Student: The target is a DUF1330 domain-containing protein from Alphaproteobacteria, possibly just one domain of it: MNFNDTVRSLVESYGDGADGHAPTPAQWQRILQREPNKPFSLVNFFKFHQTADYGDELAPAATGREAFQRYADVSVPSMHGAGGEFLAVAPFAGSLFGQDQDWDLIAIGKYPNLDVFMSLYSNPEYIKAFRHRTAAVARQFVVAMEH

The starting design is a minibinder of 63 residues: MSRRERRRLEARLRAFLRRRGFDPDDDDDMFVIVFMGRFKFPELYGFTSDEIERLIRRLLAEE

Here is the predicted structure of the unmutated complex.
């Protein structure tokens, strides 16, 4: 795999991540350079807009939560079909330690290997639906977790 | 999905809704139940959010 070409293609599909709606090039490079057969999970924290922000794109009017459901209608079957699984999906219940945080939803998705992750993120239908996640989410924090 | 499989899913979904304490007129509760239901019930993975919501509302109306 040519990492520079792969990262360039992902940035073309998702943007450069400067606004926090996608990984940055360095973040893509970090995930792609993991041991290819070692499983990992993404732990996602989401805060939704009250009203979805599609910017200049045409879309039916929606709340942030409704827009996230549009994304989920594609992303959940795509994740399952690629070979990934969701370990947990639940409402945020508050901070126990440290500074209080304000989130709506926590989702944990597991990828058995790098190829499954890449098959999802390079899937044209997933890329197309990702605009609904971007429109839905006011803030997100997404980290990788080893197994 | 067979009729038998559908009835088993519906029974399990009813039990889940009762345990959670669900208000169908609260948009946040509906979002959570539709979203969580897809992940707690593998039979729903291929359902759209609209289909899951319709199923939930039908089950509640039958009580």
């Amino acid at each position: 795999m040519n990492f520079n070409d792969t990262v360039r293609s992902l940035v073309e599909s998702y943007g450069d991540g400067a606004d926090g709606h996608a990984p940055t090039p360095a973040q893509w490079q970090r995930i792609l350079q993991r041991e290819p057969n070692k499983p990992f999970s993404l732990v996602n924290f989401f805060k939704f807009h009250q009203t979805a922000d599609y910017g200049d794109e045409l879309a039916p009017a929606a709340t942030g939560r409704e827009a996230f459901q549009r994304y989920a209608d594609v992303s959940v079957p795509s994740m399952h079909g690629a070979g990934g699984e969701f370990l947990a999906v639940a409402p945020f219940a508050g901070s126990l330690f440290g500074q209080d945080q304000d989130w709506d939803l926590i989702a944990i998705g597991k990828y058995p290997n790098l190829d499954v992750f890449m098959s999802l993120y390079s899937n044209p239908e997933y890329i197309k639906a990702f605009r609904h996640r971007t429109a839905a989410v006011a803030r997100q924090f997404v980290v990788a977790m080893e197994h | 999905m067979s009729r038998r499989e559908r009835r088993r899913l519906e029974a399990r979904l009813r039990a889940f809704l009762r345990r959670r304490g669900f208000d169908p007129d609260d948009d946040d509760d509906m979002f959570v139940i539709v979203f969580m239901g897809r992940f707690k019930f593998p039979e729903l993975y291929g359902f759209t959010s609209d289909e899951i919501e319709r199923l939930i509302r039908r089950l509640l109306a039958e009580e």

How does it sit on the target?

Tutor: All the structures and binding effects we discuss are computed predictions, not measurements. The binder lays its second helix across a surface made of both helices and strands. Binder Phe31 rests against target Phe48, Arg65 and Gln69, and Val32 against target Pro91. Binder Phe35 nestles among target Phe68, Ala72, Val89 and Leu105, while Phe39 covers target Val76, Phe86 and Val89.

Polar contacts border this mostly hydrophobic patch. Binder Asp28 forms a salt bridge with target Arg65, and binder Arg38 forms another with target Asp73 while leaning on Val76. Beyond that helix, binder Tyr45 touches target His80, and binder Ser49 hydrogen-bonds to target Gln69 and Asp73.

Student: Let's call the best design at each point the parent sequence, and make every swap on that binder. What does p.Phe35Tyr do?

Tutor: Predicted binding is about the same, so the parent sequence stays. Tyrosine adds a hydroxyl to a ring surrounded by nonpolar target side chains. The variant has no reliably modelled placement, so how that hydroxyl is accommodated is unclear.

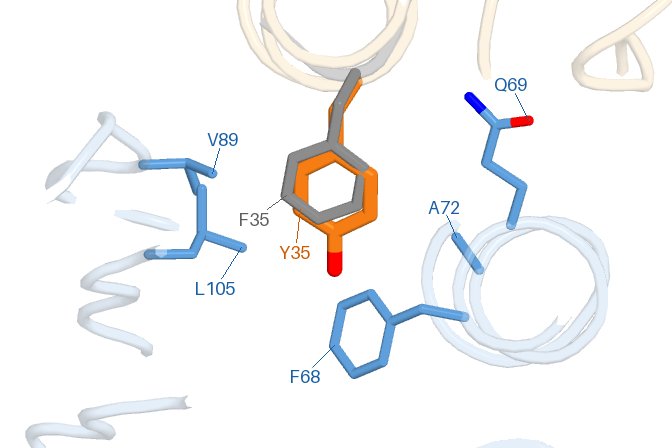
The swap p.Phe35Tyr, with the old side chain in gray, the new one in orange, and target Phe68, Gln69, Ala72, Val89 and Leu105 in blue. Each close-up shows one of several predicted models, with close polar atoms joined by dashes; the description keeps to bonds found in a majority of the models.

Student: And p.Met36Gln, one position along?

Tutor: It makes little difference to predicted binding and is not kept. Methionine only grazes target Val89 and Pro91, whereas the glutamine amide hydrogen-bonds to the backbone of Val89. Elsewhere, binder Thr48 comes against target Asp73, and binder Ser49 loses its hydrogen bond to target Gln69. The gains and losses may cancel, especially as a new hydrogen bond usually replaces one made with water.

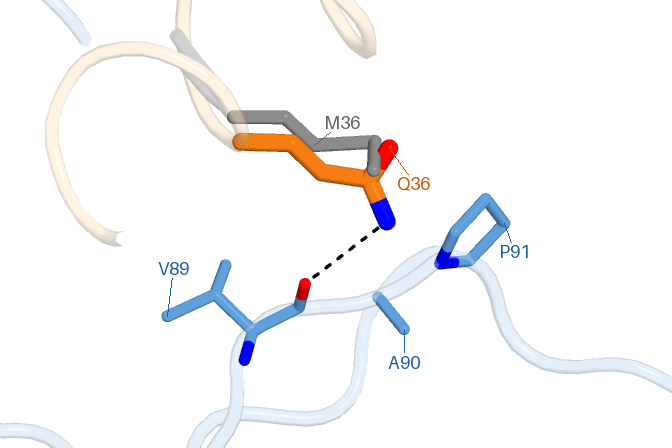
The swap p.Met36Gln beside target Val89, Ala90 and Pro91.

Student: What about p.Tyr45Asp, in the loop after the second helix?

Tutor: Predicted binding is stronger, and this variant becomes the parent sequence. Tyrosine simply lies against target His80. Aspartate keeps that contact, adds a hydrogen bond to the histidine and also touches target Pro77. A short side chain that accepts hydrogen bonds seems to suit this spot. Meanwhile, binder Arg38 gains contact with target Ala72, and binder Ser49 gives up its hydrogen bond to target Gln69.

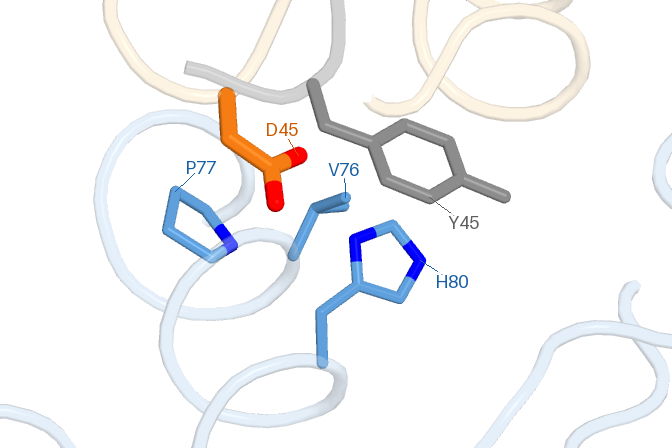
The swap p.Tyr45Asp with target Val76, Pro77 and His80.

Student: How does p.Lys40Phe fare, back in the second helix?

Tutor: It weakens predicted binding, so lysine stays. Neither side chain makes lasting contact with the target here, and the contacts don't explain the loss. One possible cost is trading a charged residue for an oily ring that finds no partner.

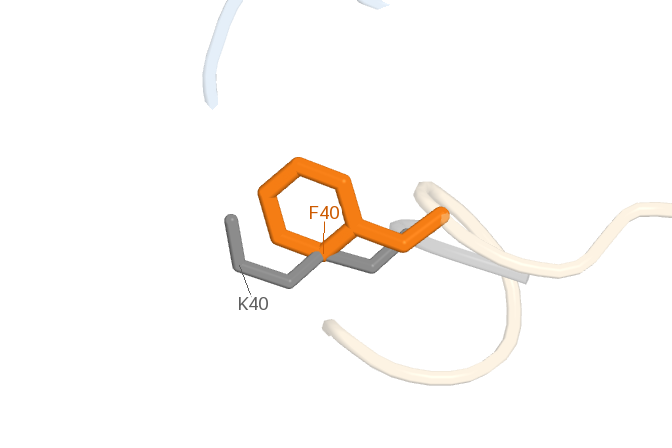
The swap p.Lys40Phe, with no target residue near enough to draw.

Student: What happens with p.Pro42Leu?

Tutor: Predicted binding is far weaker, and the swap is dropped. This loop proline only brushes target His80, yet the leucine variant cannot be placed on the target with confidence. Proline restricts the backbone, so it may hold the loop in a useful shape, a role that its light contact would not reveal.

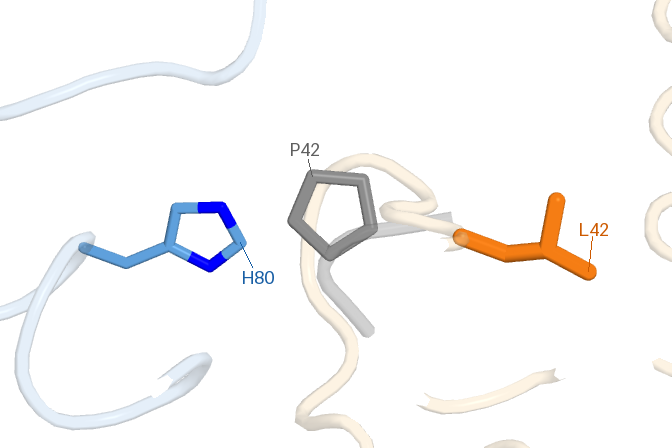
The swap p.Pro42Leu near target His80, with the variant laid onto the earlier design's pose.

Student: And p.Ala11Arg, in the first helix?

Tutor: There is no real change in predicted binding, and alanine remains. Neither residue engages the target consistently, so the added length and positive charge apparently have nothing to act on.

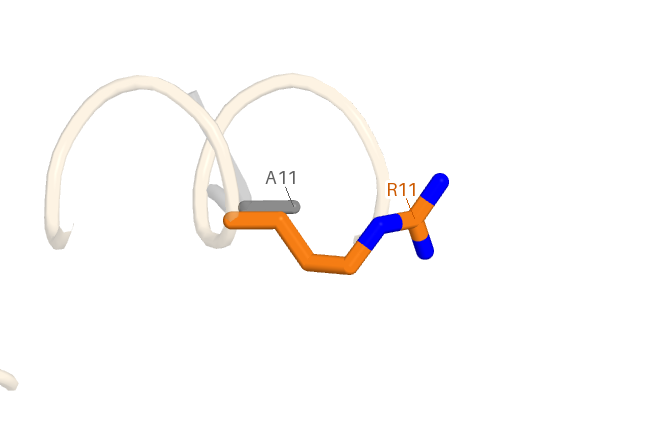
The swap p.Ala11Arg, with no target residue close enough to show.

Student: What does p.Phe39Tyr give?

Tutor: Predicted binding holds level, so the parent sequence stands. Tyrosine still meets target Phe86 and Val89 from the second helix, but loses phenylalanine's contact with Val76. Its hydroxyl finds no hydrogen-bond partner on the target and seems merely tolerated.

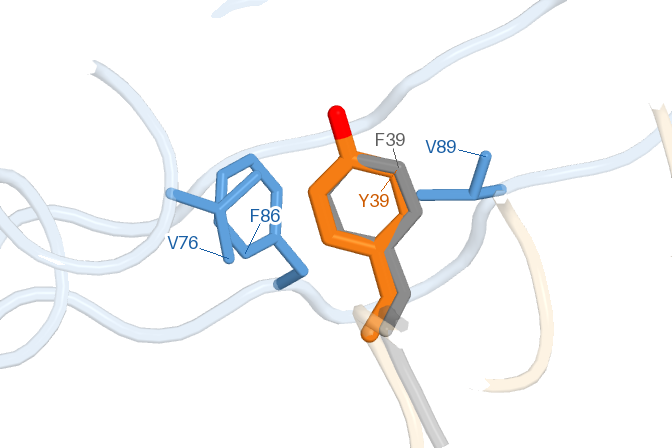
The swap p.Phe39Tyr against target Val76, Phe86 and Val89.

Student: How about p.Phe31Trp, earlier in that helix?

Tutor: This variant is predicted to bind about as well as the parent sequence and is not carried forward. Tryptophan preserves the contacts with target Phe48, Arg65 and Gln69, reaches Leu105 and hydrogen-bonds to the backbone of Arg65. The site appears to have room for a larger aromatic ring, but the extra contacts bring no clear benefit.

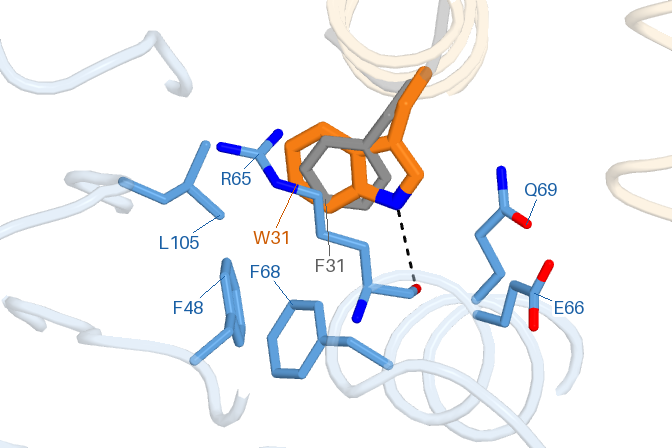
The swap p.Phe31Trp among target Phe48, Arg65, Gln69 and Leu105.

Student: What comes of p.Arg20Asn?

Tutor: Predicted binding is essentially unchanged, and arginine stays. From the loop after the first helix, it just skims target Pro91, while the shorter asparagine makes no persistent contact. That glancing touch probably contributes little.

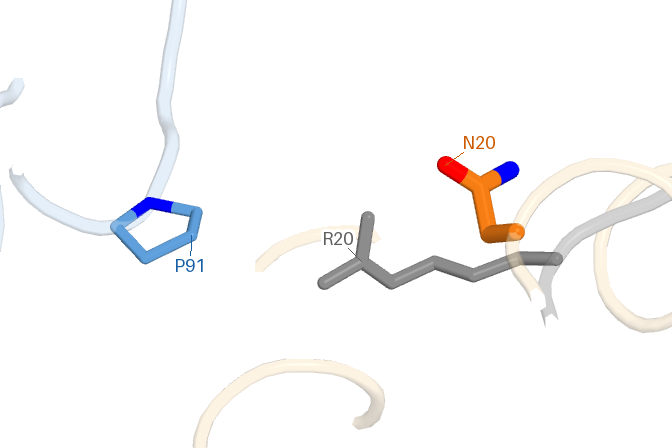
The swap p.Arg20Asn near target Pro91.

Student: And p.Phe31Glu?

Tutor: Weaker predicted binding rules it out. Phenylalanine offers a broad nonpolar face to target Phe48 and the long side chains of Arg65 and Gln69, which a charged glutamate probably cannot replace. The variant's position on the target is too uncertain to describe new contacts.

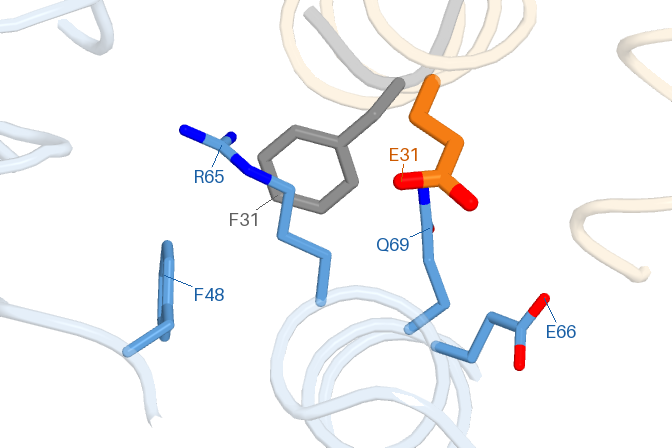
The swap p.Phe31Glu with target Phe48, Arg65, Glu66 and Gln69.

Student: What is the effect of p.Arg38Phe, also in the second helix?

Tutor: Predicted binding weakens, so the swap is set aside. Arginine pairs with target Asp73 and lies along Ala72 and Val76. Phenylalanine has no polar group to offer that aspartate, which may be the trouble, though there is no dependable model of this complex to confirm it.

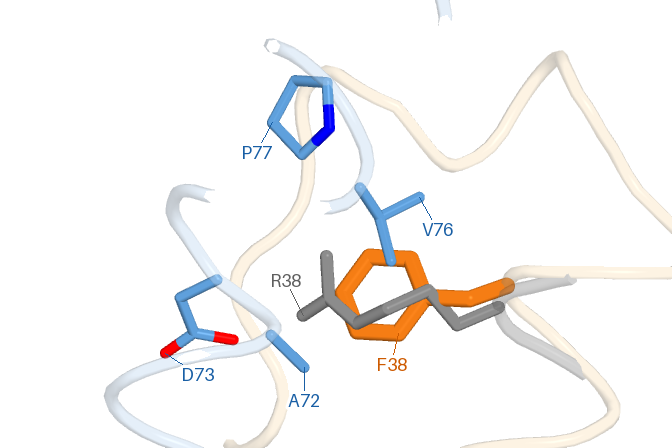
The swap p.Arg38Phe beside target Ala72, Asp73, Val76 and Pro77.

Student: How does p.Phe35Leu turn out?

Tutor: It strengthens predicted binding and joins the parent sequence. Leucine holds on to target Phe68, Val89 and Leu105 and lets go of Ala72, while binder Asp28 settles against its salt-bridge partner, target Arg65. A smaller side chain that is still hydrophobic may let the helix seat more comfortably than an aromatic ring does.

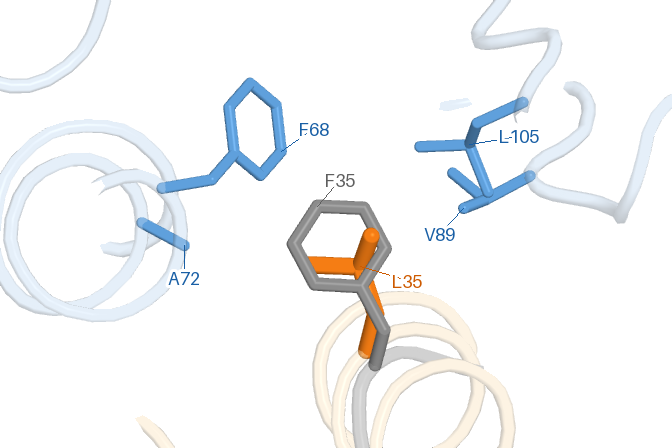
The swap p.Phe35Leu among target Phe68, Ala72, Val89 and Leu105.

Student: What about p.Asp45Ile?

Tutor: Predicted binding is weaker, and aspartate is retained. Isoleucine still touches target Pro77 and His80, but its hydrocarbon side chain cannot hydrogen-bond to the histidine. Binder Pro42 also loses contact with target His80, and binder Asp28 fits less closely against target Arg65. Losing the polar interaction is plausibly part of the cost.

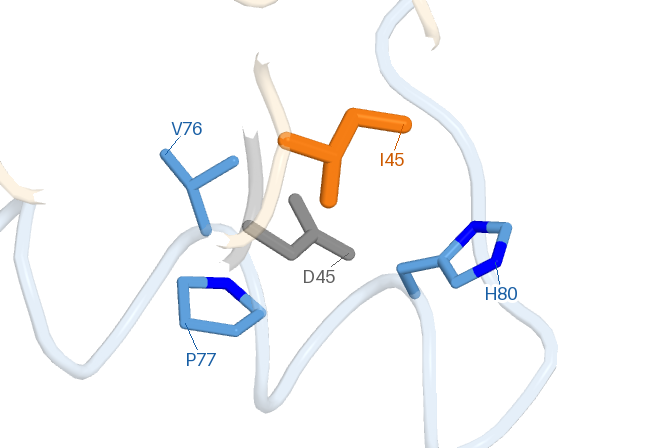
The swap p.Asp45Ile with target Val76, Pro77 and His80.

Student: And p.Phe31Glu, now that the binder has Leu35?

Tutor: Again predicted binding is weaker, so phenylalanine stays. In this parent sequence, the ring contacts target Phe48, Arg65, Phe68 and Gln69. Glutamate gives up that packing and, despite a backbone hydrogen bond with Gln69, puts its negative charge near target Glu66. Binder Asp28 loses its salt bridge to target Arg65, and binder Leu35 parts from target Val89. New contacts of binder Met36 with target Pro91 and binder Arg38 with target Asp73 don't compensate. Lost packing and charge repulsion probably both contribute.

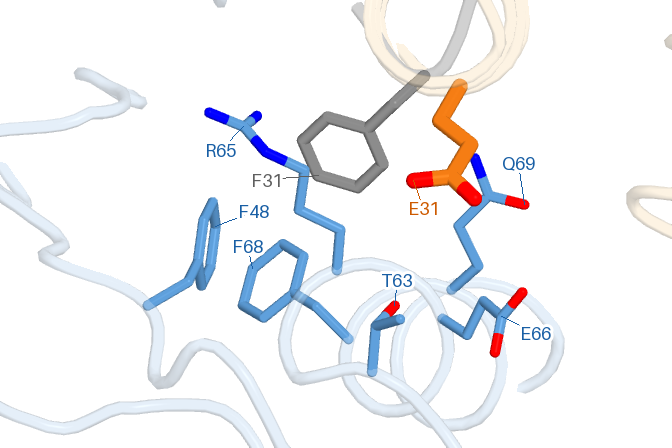
The swap p.Phe31Glu near target Phe48, Arg65, Glu66, Phe68 and Gln69.

Student: What does p.Phe39Ala do?

Tutor: Predicted binding is stronger, making this the new parent sequence. Alanine still touches target Phe86 and Val89, as the ring does, and the position gains a backbone hydrogen bond with target His80. Removing bulk may allow a closer approach of the backbone, which would also fit the lack of benefit from tyrosine.

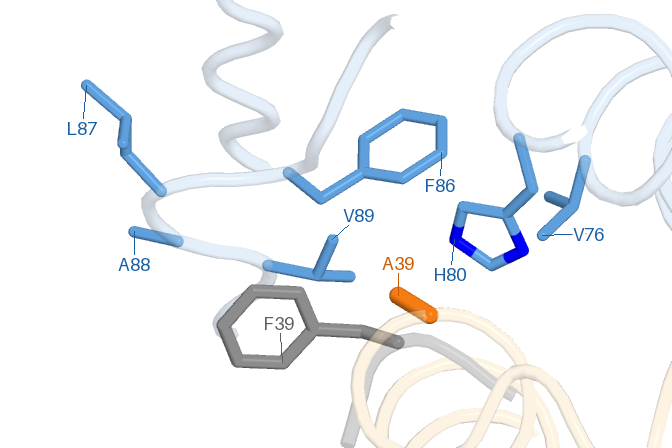
The swap p.Phe39Ala with target Val76, His80, Phe86 and Val89.

Student: What if p.Asp28Asn and p.Leu35Phe are made together?

Tutor: The pair gives weaker predicted binding, and neither is kept. Neutral asparagine still touches target Arg65, but a hydrogen bond replaces the salt bridge. Phenylalanine keeps leucine's contacts and adds target Ala72 and Val76, while binder Ala39 loses target Val89. The missing charge, the returning bulk or both could be responsible. The earlier comparison at binder position 35 makes the ring a suspect, but the effect of asparagine alone is unknown.

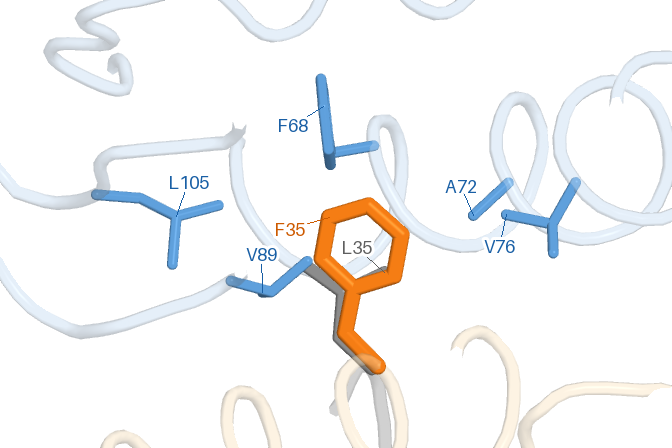
The swap p.Leu35Phe among target Phe68, Ala72, Val76, Val89 and Leu105.

Student: How does p.Arg38His fare?

Tutor: Predicted binding comes out stronger, so histidine is carried forward. It keeps arginine's contact with target Val76 but loses Ala72 and the salt bridge to Asp73, and binder Ala39 slips away from target Val89. These contacts don't account for the gain. Perhaps a compact ring suits the spot provided it is polar, as histidine is and phenylalanine is not.

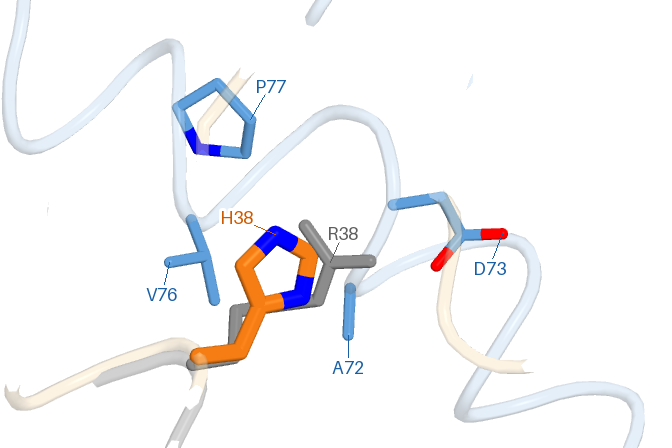
The swap p.Arg38His beside target Ala72, Asp73, Val76 and Pro77.

Student: And p.Lys40Phe together with p.Glu63Ser?

Tutor: Together they strengthen predicted binding, and both enter the parent sequence. Where lysine has no lasting contact, binder Phe40 lies along target strand residues Phe86, Leu87, Ala88 and Val89. At the binder's C-terminus, neither glutamate nor serine engages the target steadily. Binder His38 also gains contact with target Ala72 and Asp73, including a hydrogen bond to the aspartate.

Recall that p.Lys40Phe alone weakens predicted binding in an earlier parent sequence. The intervening swaps, perhaps the smaller side chains at binder positions 35 and 39, may now let the ring reach the strand. Still, no variant separates it from p.Glu63Ser in this setting, so the credit belongs to the pair.

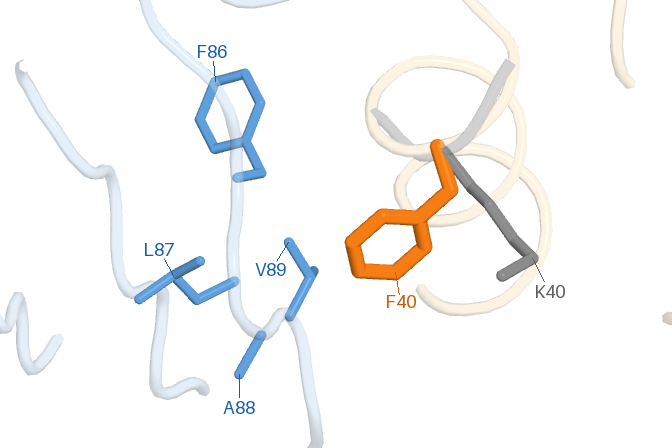
The swap p.Lys40Phe with target Phe86, Leu87, Ala88 and Val89.

Student: What happens with p.Asp45His?

Tutor: Predicted binding is weaker, so aspartate remains. Histidine still touches and hydrogen-bonds to target His80, but loses Pro77. Binder His38 also loses contact with target Ala72 and Pro77, along with its hydrogen bond to Asp73. A hydrogen bond to target His80 thus seems insufficient by itself, and aspartate's small size or charge may matter too.

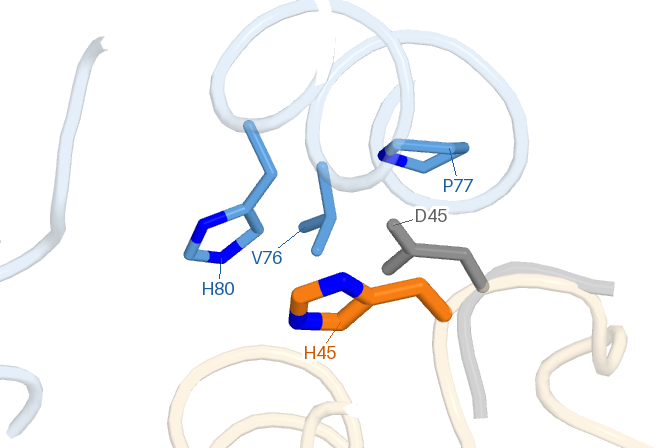
The swap p.Asp45His near target Val76, Pro77 and His80.

Student: Which design is best overall?

Tutor: It is the one carrying p.Phe35Leu, p.Arg38His, p.Phe39Ala, p.Lys40Phe, p.Tyr45Asp and p.Glu63Ser. Its predicted binding is far stronger than the starting design's, and its interface is modelled with confidence.

Its sequence is: MSRRERRRLEARLRAFLRRRGFDPDDDDDMFVIVLMGHAFFPELDGFTSDEIERLIRRLLAES

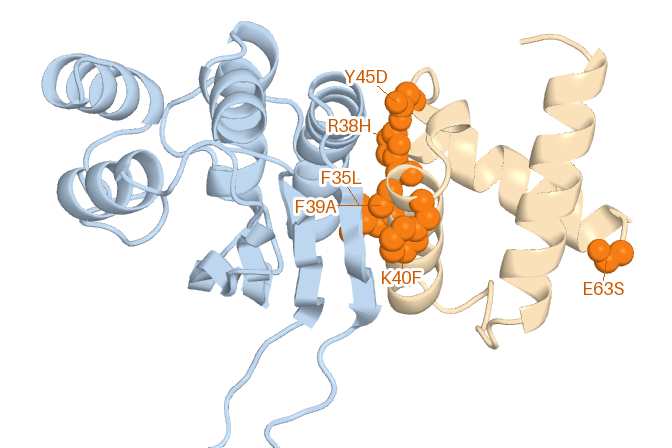
The whole final complex, with the target in pale blue, the binder in pale orange and the side chains that differ from the start as orange spheres.

Student: So what does this target want from a binder?

Tutor: The predictions favor a helix with a carefully sized hydrophobic face. That means an aromatic ring at binder position 31 against target Phe48 and Phe68, leucine at 35 against target Phe68, Val89 and Leu105, and a small alanine at 39 near target His80 and Phe86. Binder Val32 and Met36 add contact with target Pro91 and Val89. In that setting, phenylalanine at binder position 40 can cover the target strand from Phe86 to Val89, though its benefit appears only alongside binder Ser63.

Around this face, they favor compact polar residues: binder Asp28 opposite target Arg65, binder His38 beside target Asp73 and Val76, and binder Asp45 against target Pro77 and His80. They also favor keeping binder Pro42 in the loop. The binder choices they disfavor are a negative charge at 31 near target Glu66, phenylalanine at 38, isoleucine or a ring at 45, asparagine at 28 combined with phenylalanine at 35, and especially leucine in place of that proline.